# Antibody mutations against a HicB-like antitoxin

The target is a HicB-like antitoxin domain-containing protein from Hyphomicrobiales.

Target (residues named without a prefix): MNYAIALIHEENGSFGISFPDFPGCISTASTIDEVIAKGGQALALHVEGMMEDGKTLPHLRGVRELRADPEMADWFEDATVAAIGVDLPKRVVRINISIDQGLLERIDRTAKALGQSRSAFLADAAKLHIADN

Starting Fv (heavy chain H:, light chain L:, each numbered sequentially): VH: QVQLVQSGAEVKKPGASVKVSCKASGYKFTKYYITWVRQAPGQGLEWMGWIRPKRGKTNYAQRLQGRVTMTTDTSTSTAYMELRSLRSDDTAVYYCARTSPYHWPNLNQRNPPWGQGTLVTVSS VL: DIQMTQSPSSLSASVGDRVTITCRASQSVYQALNWYQQKPGKAPKLLISAADFLQSGVPSRFSGSGSGTDFTLTISSLQPDDFATYYCQQTYGGDSTFGQGTKLEIK

This is the structural model for those sequences.
């Protein structure tokens, strides 16, 4: 679990949330509880969208780093600062495995039927097995 | 109550400049951006840029870069937009609007704070 | 520049109809999308910010949805006051841009 710094602003009974490291990831709600929840959902969708677009995920800056950024420093004056949990995909590494040829053929057919790459299929299968144990 | 009151209509010749004013009241002038939007007759909205009154930081539409200057006078809570080297296709209604900083969503408003618009006519 | 394309450019509809207007961005703008209503001779009025947040005083028959590149404004049951031109605006890019507008006329 990683944490992204969010800025929450209030005006006229509504709350806006934004994420300095994720431009365009914004939400608005009528209560602070709602804007935090909605902001977390927006951030998850934002990361998913960046992954689908093949974009590199940003370095998550802390409050000190963000306050040092001239573009962001003044905006902290009226903000509630929050740390919002987000699952960032881990760094992809290339591995070599040895696997039965017949099994590999079944993996490839099943992955293709599901619209997945071989790597995506294997990663999903590993996640399920890990969660069961 | 939040108000943005713009200067009156202007008629200009090609090659001239125009400076439209936008006087703000009813809120802390330095807290928000002023965004300028124009609309040619019978056409859609065209974003021109914004200015942050606190430090005078600006961001201009690429198509207008070099011809537009946005400024503020915080002592009078007034924003200005100057467009130089006018052409006939600069004929439009020019609006100012109070907007949130560009990284944040626009917050809830009962009456969105736009100016009334300023008609600038560029003709020979 | 991020280009915003609205569909349709114009639309005729009757009171009581359900109307949808779409807006497509040339690249992802994530949630940074506003909807405006404009009547002749008036400044635009913000209806929806952040793709789906309805502004105060805007009737609940208006709703917004979408993220990324595809966005929809829906009017669930058209009223006489709703005949106007509608614009989407992306606020993600350094240069903000509007869609070309959708004129909604009485049938």
């Amino acid at each position: 679990m990683n944490y992204a710094i969010a800025l929450i602003h209030e005006e006229n009974g509504s709350f806006g949330i934004s994420f300095p490291d994720f431009p365009g990831c914004i939400s608005t709600a009528s209560t602070i509880d709602e804007v935090i929840a909605k902001g977390g959902q927006a951030l998850a969708l934002h990361v998913e969208g960046m992954m689908e677009d093949g974009k590199t995920l940003p370095h998550l800056r802390g409050v000190r780093e963000l306050r040092a950024d001239p573009e962001m420093a003044d905006w902290f004056e009226d903000a509630t600062v929050a740390a919002i949990g987000v699952d960032l995909p881990k760094r992809v590494v290339r591995i070599n495995i040895s696997i039965d040829q017949g099994l590999l053929e079944r993996i490839d057919r099943t992955a293709k039927a599901l619209g997945q790459s071989r790597s995506a299929f294997l990663a999903d299968a590993a996640k399920l097995h890990i969660a069961d144990n | 109550q939040v108000q943005l009151v713009q200067s009156g209509a202007e008629v200009k010749k090609p090659g001239a400049s125009v400076k439209v004013s936008c006087k703000a009241s009813g809120y802390k002038f330095t807290k928000y951006y002023i965004t300028w939007v124009r609309q040619a007759p019978g056409q859609g909205l065209e974003w021109m840029g914004w200015i942050r009154p606190k430090r005078g930081k600006t961001n201009y539409a690429q198509r207008l870069q070099g011809r537009v200057t946005m400024t503020t006078d915080t002592s009078t809570s007034t924003a200005y937009m100057e467009l130089r080297s006018l052409r006939s296709d600069d004929t439009a209604v020019y609006y100012c609007a109070r907007t949130s900083p560009y990284h944040w969503p626009n917050l809830n408003q009962r009456n969105p704070p736009w100016g009334q618009g300023t008609l600038v006519t560029v003709s020979s | 520049d991020i280009q915003m394309t609205q569909s349709p450019s114009s639309l005729s509809a009757s009171v009581g109809d359900r109307v949808t207007i779409t807006c497509r961005a040339s690249q992802s703008v994530y949630q940074a999308l506003n909807w405006y209503q404009q009547k002749p001779g008036k400044a635009p009025k913000l209806l929806i910010s952040a793709a789906d947040f309805l502004q105060s005083g805007v009737p609940s028959r208006f709703s917004g949805s979408g993220s990324g590149t595809d966005f929809t404004l829906t009017i669930s049951s058209l009223q006489p006051d709703d005949f106007a031109t509608y614009y989407c605006q992306q606020t993600y890019g350094g240069d903000s841009t509007f869609g070309q507008g959708t004129k909604l006329e009485i049938k």

All structures and binding effects here are computed, and none has been tested experimentally.

## H:tyrosine 102 to arginine, L:alanine 32 to isoleucine, L:alanine 50 to leucine

Is there room for more bulk around Ile26? L:Ala50 rests against it, L:Ala32 grazes it and Gly24, and H:Tyr102 has no stable partner.

The variant scores below the parent, here the starting design, which stays in place until a variant outscores it. L:Ile32 and L:Leu50 both meet Ile26, but H:Tyr33 and H:Arg52 leave Trp75, possibly outweighing the added packing.

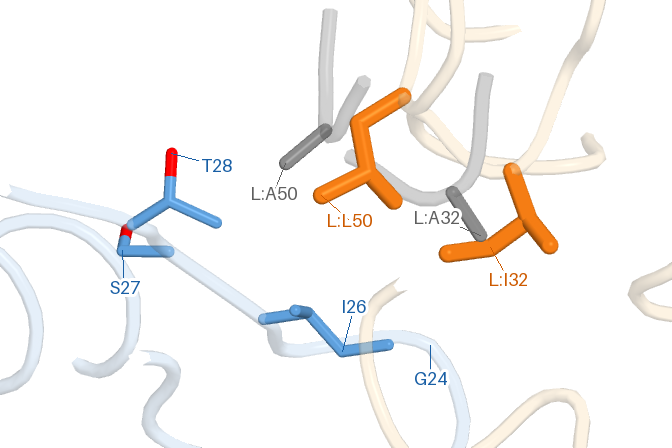
L:alanine 50 to leucine and L:alanine 32 to isoleucine near Gly24 and Ile26, with old side chains gray, new ones orange and target residues blue. Here and below, any dashes link polar atoms that lie close in one sampled model; the text follows the consensus of the predictions, so the two can differ.

## H:asparagine 108 to glycine, L:valine 29 to phenylalanine, L:serine 49 to tyrosine

In CDR-H3, H:Asn108 makes backbone hydrogen bonds to Asn12 and Ser14. L:Val29 brushes Gly24, and framework L:Ser49 brushes Thr28. What does resizing them do?

It is predicted to weaken binding. H:Gly108 bonds only to Asn12, and neither aromatic ring adds packing. Losing the salt bridge between H:Arg55 and Asp74 may also contribute.

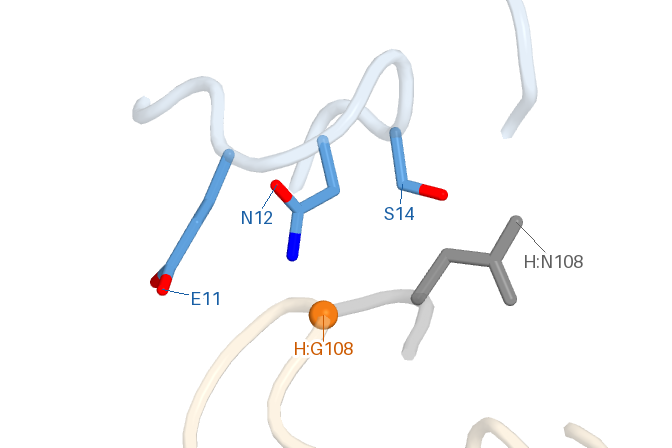
H:asparagine 108 to glycine beside Asn12 and Ser14.

## H:tyrosine 33 to valine, H:proline 101 to arginine, L:phenylalanine 53 to methionine

H:Tyr33 and H:Pro101 lie against Trp75, while L:Phe53 in CDR-L2 covers Ser14, Thr28 and Ala29. Can these rings be replaced?

This variant scores below the parent. The binder shifts, H:Val33 loses contact, and L:Met53 meets Thr28 and Lys38. H:Arg101 pairs with Glu77 and Asp78, but these exposed charges apparently cannot repay the lost packing.

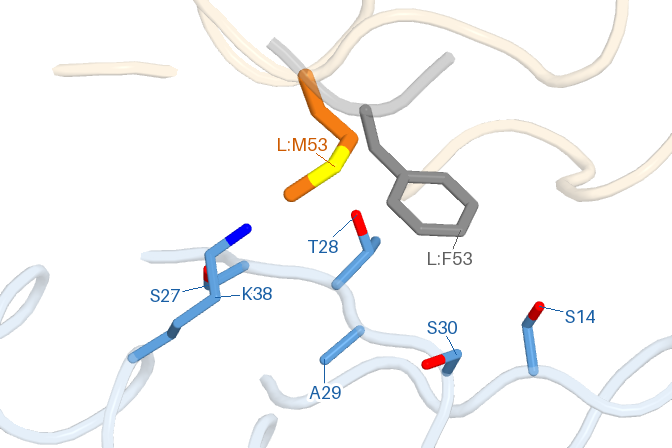
L:phenylalanine 53 to methionine near Ser14, Thr28, Ala29 and Lys38.

## H:histidine 103 to isoleucine, H:tryptophan 104 to leucine, L:tyrosine 92 to aspartate

How do nonaromatic substitutes fare? H:His103 and H:Trp104 touch Trp75, and H:Trp104 also contacts His9 and hydrogen-bonds to Ser18. In CDR-L3, L:Tyr92 covers Pro23 and Gly24.

Together they are predicted to weaken binding. H:Ile103 and H:Leu104 still reach Trp75, but L:Asp92 only skims its patch. A short, charged side chain probably suits that nonpolar loop poorly.

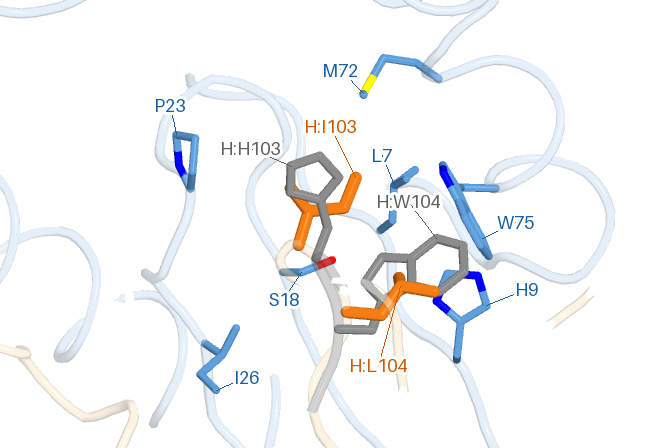
H:tryptophan 104 to leucine and H:histidine 103 to isoleucine near His9, Ser18 and Trp75.

## H:asparagine 108 to arginine, L:valine 29 to isoleucine, L:phenylalanine 53 to methionine

H:Asn108 and L:Phe53 both contact Ser14, while L:Val29 grazes Gly24. What happens with flexible side chains around Ser14?

The result scores below the parent. H:Arg108 touches Ser14 without the backbone hydrogen bonds, L:Met53 keeps only Thr28, and L:Ile29 adds nothing. Methionine likely covers these strands less well than a flat ring.

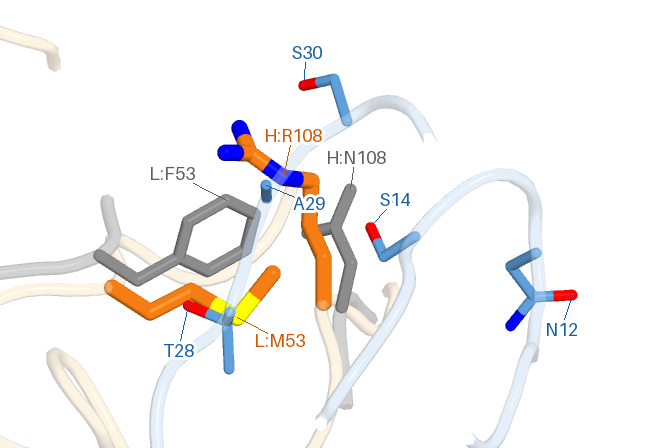
H:asparagine 108 to arginine and L:phenylalanine 53 to methionine near Ser14 and Thr28.

## H:proline 105 to tryptophan, L:glutamine 31 to arginine, L:aspartate 52 to asparagine

H:Pro105 sits against Gly16 and Ile26, L:Gln31 bonds backbone to backbone with Gly24, and L:Asp52 pairs with Lys38. How does changing size and charge play out?

Binding is predicted to weaken. L:Arg31 bonds to the Ile26 backbone, but neutral L:Asn52 loses the salt bridge. H:Trp105 keeps only Ile26, and its bulk may explain why H:Pro101 leaves Trp75.

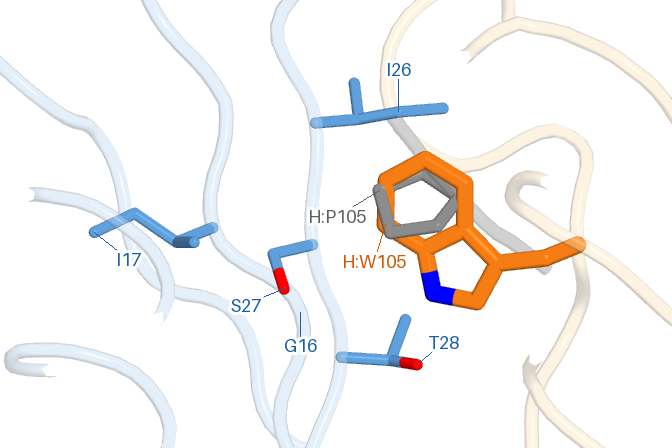
H:proline 105 to tryptophan near Gly16 and Ile26.

## H:arginine 55 to lysine, H:glutamine 109 to tyrosine, L:tyrosine 30 to threonine

What follows when one loop gains a tyrosine and another loses one? H:Gln109 skims Glu11 and Asn12, whereas L:Tyr30 covers His46 and Met50 and hydrogen-bonds to Lys55. H:Arg55 engages Asp74 and the Pro70 backbone.

The variant scores below the parent. In a shifted pose, H:Tyr109 bonds to Glu11, but H:Lys55 loses Asp74 and L:Thr30 retains only His46. Those losses plausibly outweigh the gain.

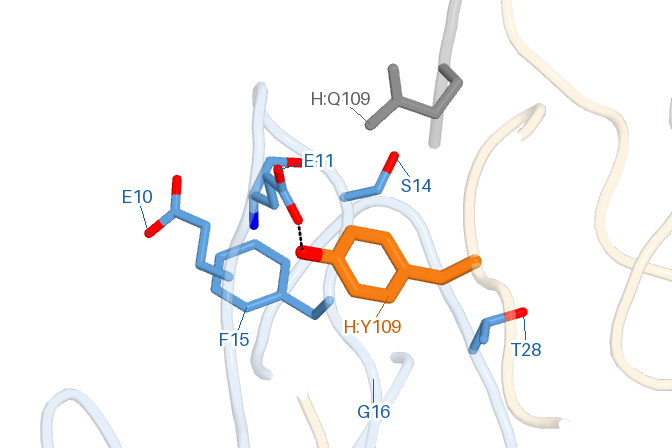
H:glutamine 109 to tyrosine near Glu11, Ser14 and Thr28, with the old binder overlaid on the new pose.

## H:arginine 52 to lysine, H:tyrosine 102 to isoleucine, L:glutamine 31 to lysine

In CDR-H2, H:Arg52 leans on Trp75. L:Gln31 bonds to Gly24, and H:Tyr102 lacks a partner. Can lysines fill these roles?

The combination is predicted to weaken binding. H:Lys52 touches Asp74 instead, L:Lys31 loses the bond, and H:Ile102 finds no partner. Lysine lacks arginine's flat end, which may matter against an indole ring.

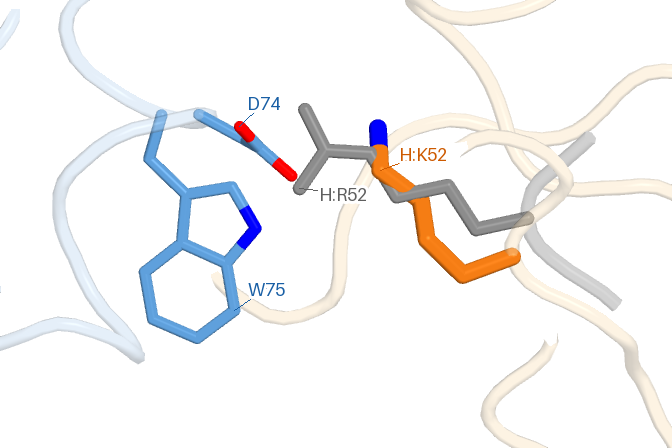
H:arginine 52 to lysine beside Asp74 and Trp75.

## H:arginine 52 to tyrosine, H:lysine 54 to arginine, H:tyrosine 102 to isoleucine

H:Arg52 touches Trp75, H:Lys54 touches Asp74, and H:Tyr102 makes no lasting contact. How does this helix respond to different CDR-H2 chemistry?

The variant scores above the parent and replaces it, carrying all three mutations forward. H:Tyr52 packs against Trp75 and hydrogen-bonds to Asp74, while H:Arg54 forms salt bridges with Asp74 and Glu77. Since H:Ile102 still lacks a partner, the CDR-H2 pair is the likelier cause.

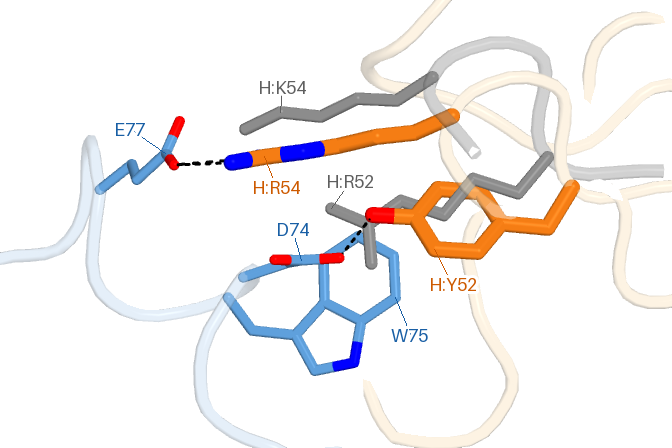
H:arginine 52 to tyrosine and H:lysine 54 to arginine against Asp74, Trp75 and Glu77.

## H:tyrosine 33 to arginine, H:arginine 98 to lysine, L:alanine 50 to valine

H:Tyr33 contacts Trp75, H:Arg98 pairs with Glu11, and L:Ala50 touches Ile26. How sensitive are these positions?

The variant scores about level with the parent and is not adopted. H:Lys98 preserves the salt bridge, and L:Val50 extends to Ser27 and Thr28. That extra packing may offset the departure of H:Arg33 and H:Tyr52 from Trp75.

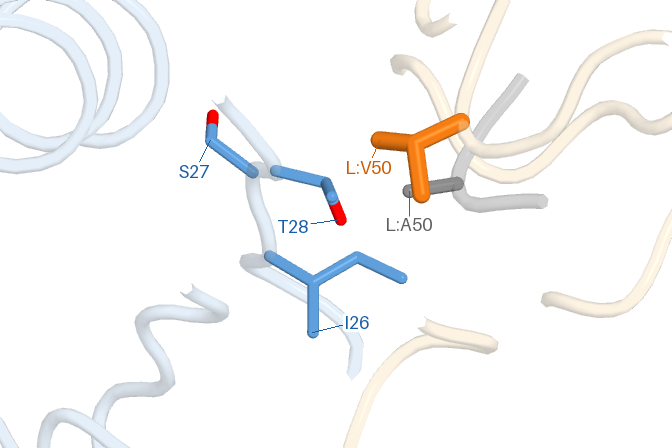
L:alanine 50 to valine along Ile26, Ser27 and Thr28.

## H:tyrosine 52 to tryptophan, H:arginine 54 to glycine, L:phenylalanine 53 to tyrosine

What comes of enlarging rings while removing a charge? H:Tyr52 holds Asp74 and Trp75, H:Arg54 pairs with Asp74 and Glu77, and L:Phe53 covers Ser14, Thr28 and Ala29.

These mutations are predicted to weaken binding. L:Tyr53 preserves its contacts, which points toward CDR-H2: H:Trp52 loses the hydrogen bond and Trp75, and H:Gly54 reaches nothing.

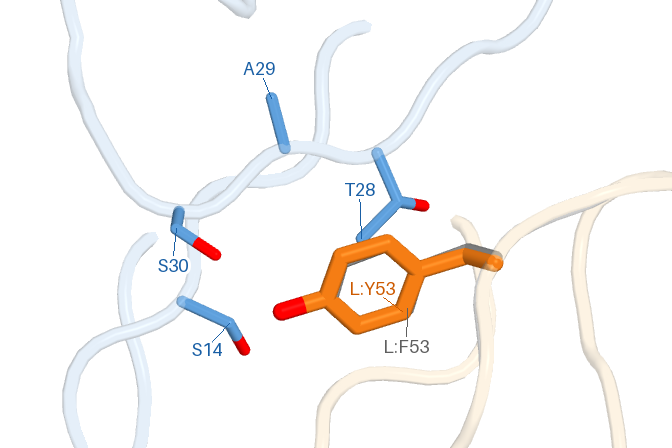
L:phenylalanine 53 to tyrosine over Ser14, Thr28 and Ala29.

## H:arginine 55 to asparagine, L:tyrosine 30 to threonine, L:phenylalanine 53 to methionine

H:Arg55 pairs with Asp74, L:Tyr30 spans Gly24, His46, Met50 and Lys55, and L:Phe53 covers Ser14, Thr28 and Ala29. Will slimmer residues serve?

This variant scores far below the parent. The pose shifts, H:Asn55 offers Asp74 only a hydrogen bond, L:Thr30 touches just Cys25 and His46, and L:Met53 keeps only Thr28. Loosening several separate anchors probably compounds the cost.

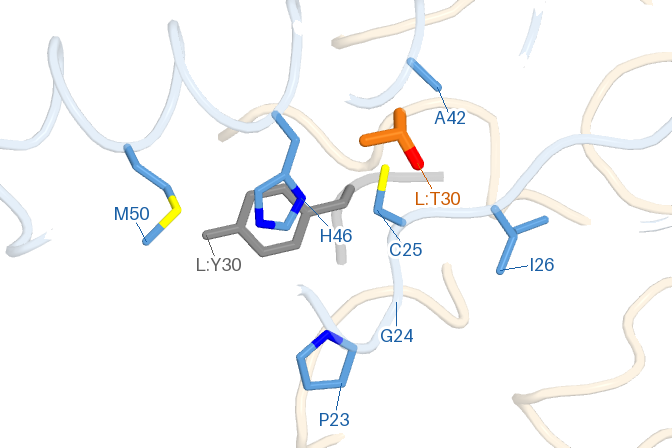
L:tyrosine 30 to threonine near Gly24, His46 and Met50.

## H:histidine 103 to phenylalanine, H:asparagine 106 to glutamine, L:alanine 32 to valine

H:His103 touches Pro23 and Met72, and its backbone bonds to Ser18. H:Asn106 brushes Thr28, while L:Ala32 brushes Gly24 and Ile26. What does modest enlargement do?

It is predicted to strengthen binding, and this variant becomes the parent. L:Val32 packs against Gly24 and Ile26, while H:Phe103 and H:Gln106 only graze the target. The valine may help, but isoleucine packed similarly in a lower-scoring variant, so contacts leave the gain partly unexplained.

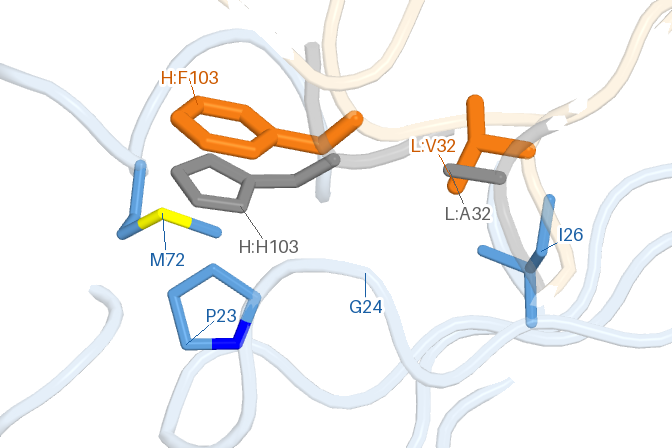
H:histidine 103 to phenylalanine and L:alanine 32 to valine near Pro23, Gly24 and Ile26.

## H:serine 100 to histidine, H:tryptophan 104 to glycine, H:leucine 107 to isoleucine

How does CDR-H3 respond to reshaping? H:Ser100 has no partner, H:Trp104 contacts Leu7, His9 and Trp75, and H:Leu107 lies along His9 to Glu11 and Phe15.

The variant scores above the parent and takes its place. H:Gly104 makes no contact and H:His100 skims Glu11, while H:Ile107 adds Ser14, Gly16 and a backbone bond to Glu11. H:Phe103 now packs on His9 and Gly16, and H:Ile102 on Trp75. Glycine may give these neighbors room to settle, though no variant isolates its effect.

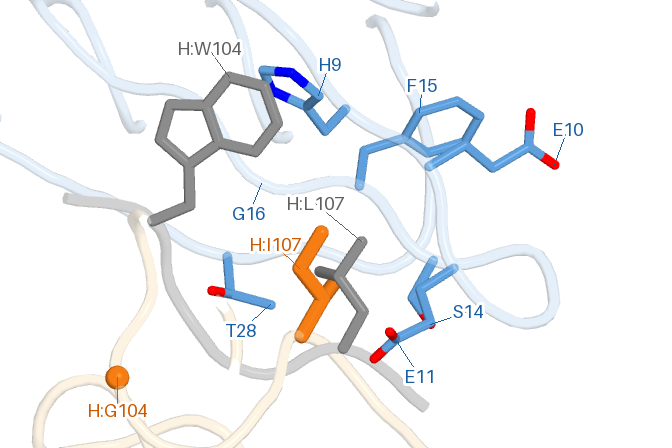
H:leucine 107 to isoleucine and H:tryptophan 104 to glycine near His9, Glu11 and Gly16.

## What the target wants from a binder

That last variant is the best overall and scores far above the starting design.

Final Fv: VH: QVQLVQSGAEVKKPGASVKVSCKASGYKFTKYYITWVRQAPGQGLEWMGWIYPRRGKTNYAQRLQGRVTMTTDTSTSTAYMELRSLRSDDTAVYYCARTHPIFGPQINQRNPPWGQGTLVTVSS VL: DIQMTQSPSSLSASVGDRVTITCRASQSVYQVLNWYQQKPGKAPKLLISAADFLQSGVPSRFSGSGSGTDFTLTISSLQPDDFATYYCQQTYGGDSTFGQGTKLEIK

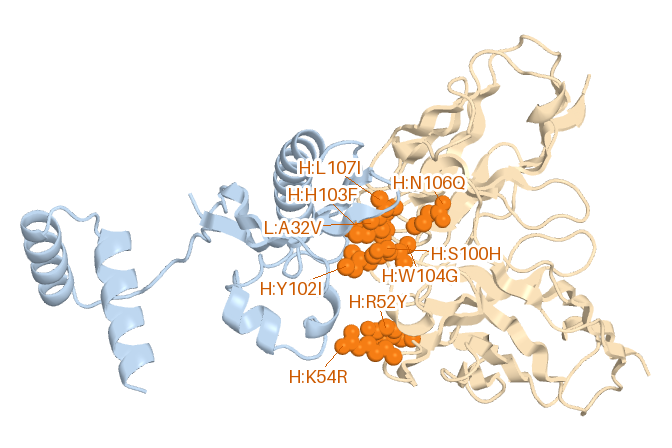
The final complex, with the target pale blue, the binder pale orange and mutated side chains as orange spheres.

Around Asp74 and Trp75, the predictions favor H:Tyr52 for packing and hydrogen bonding, H:Pro101 and H:Ile102 against the indole, and H:Arg54, H:Arg55 and H:Lys57 facing Glu71, Asp74 and Glu77. Elsewhere, basic H:Arg98 complements Glu11 and acidic L:Asp52 complements Lys38.

Across the strands, they favor hydrophobic H:Phe103 and H:Ile107 with a small residue at H:104, hydrogen bonding from H:Asn108, and an aromatic ring at L:53. L:Val32 and L:Tyr92 cover the Gly24 loop, and L:Tyr30 meets His46.

The predictions argue against removing CDR-H2's arginines, threonine at L:30, methionine at L:53, charge at L:92 and bulk at H:105. Because mutations always came in groups, each individual preference remains an inference.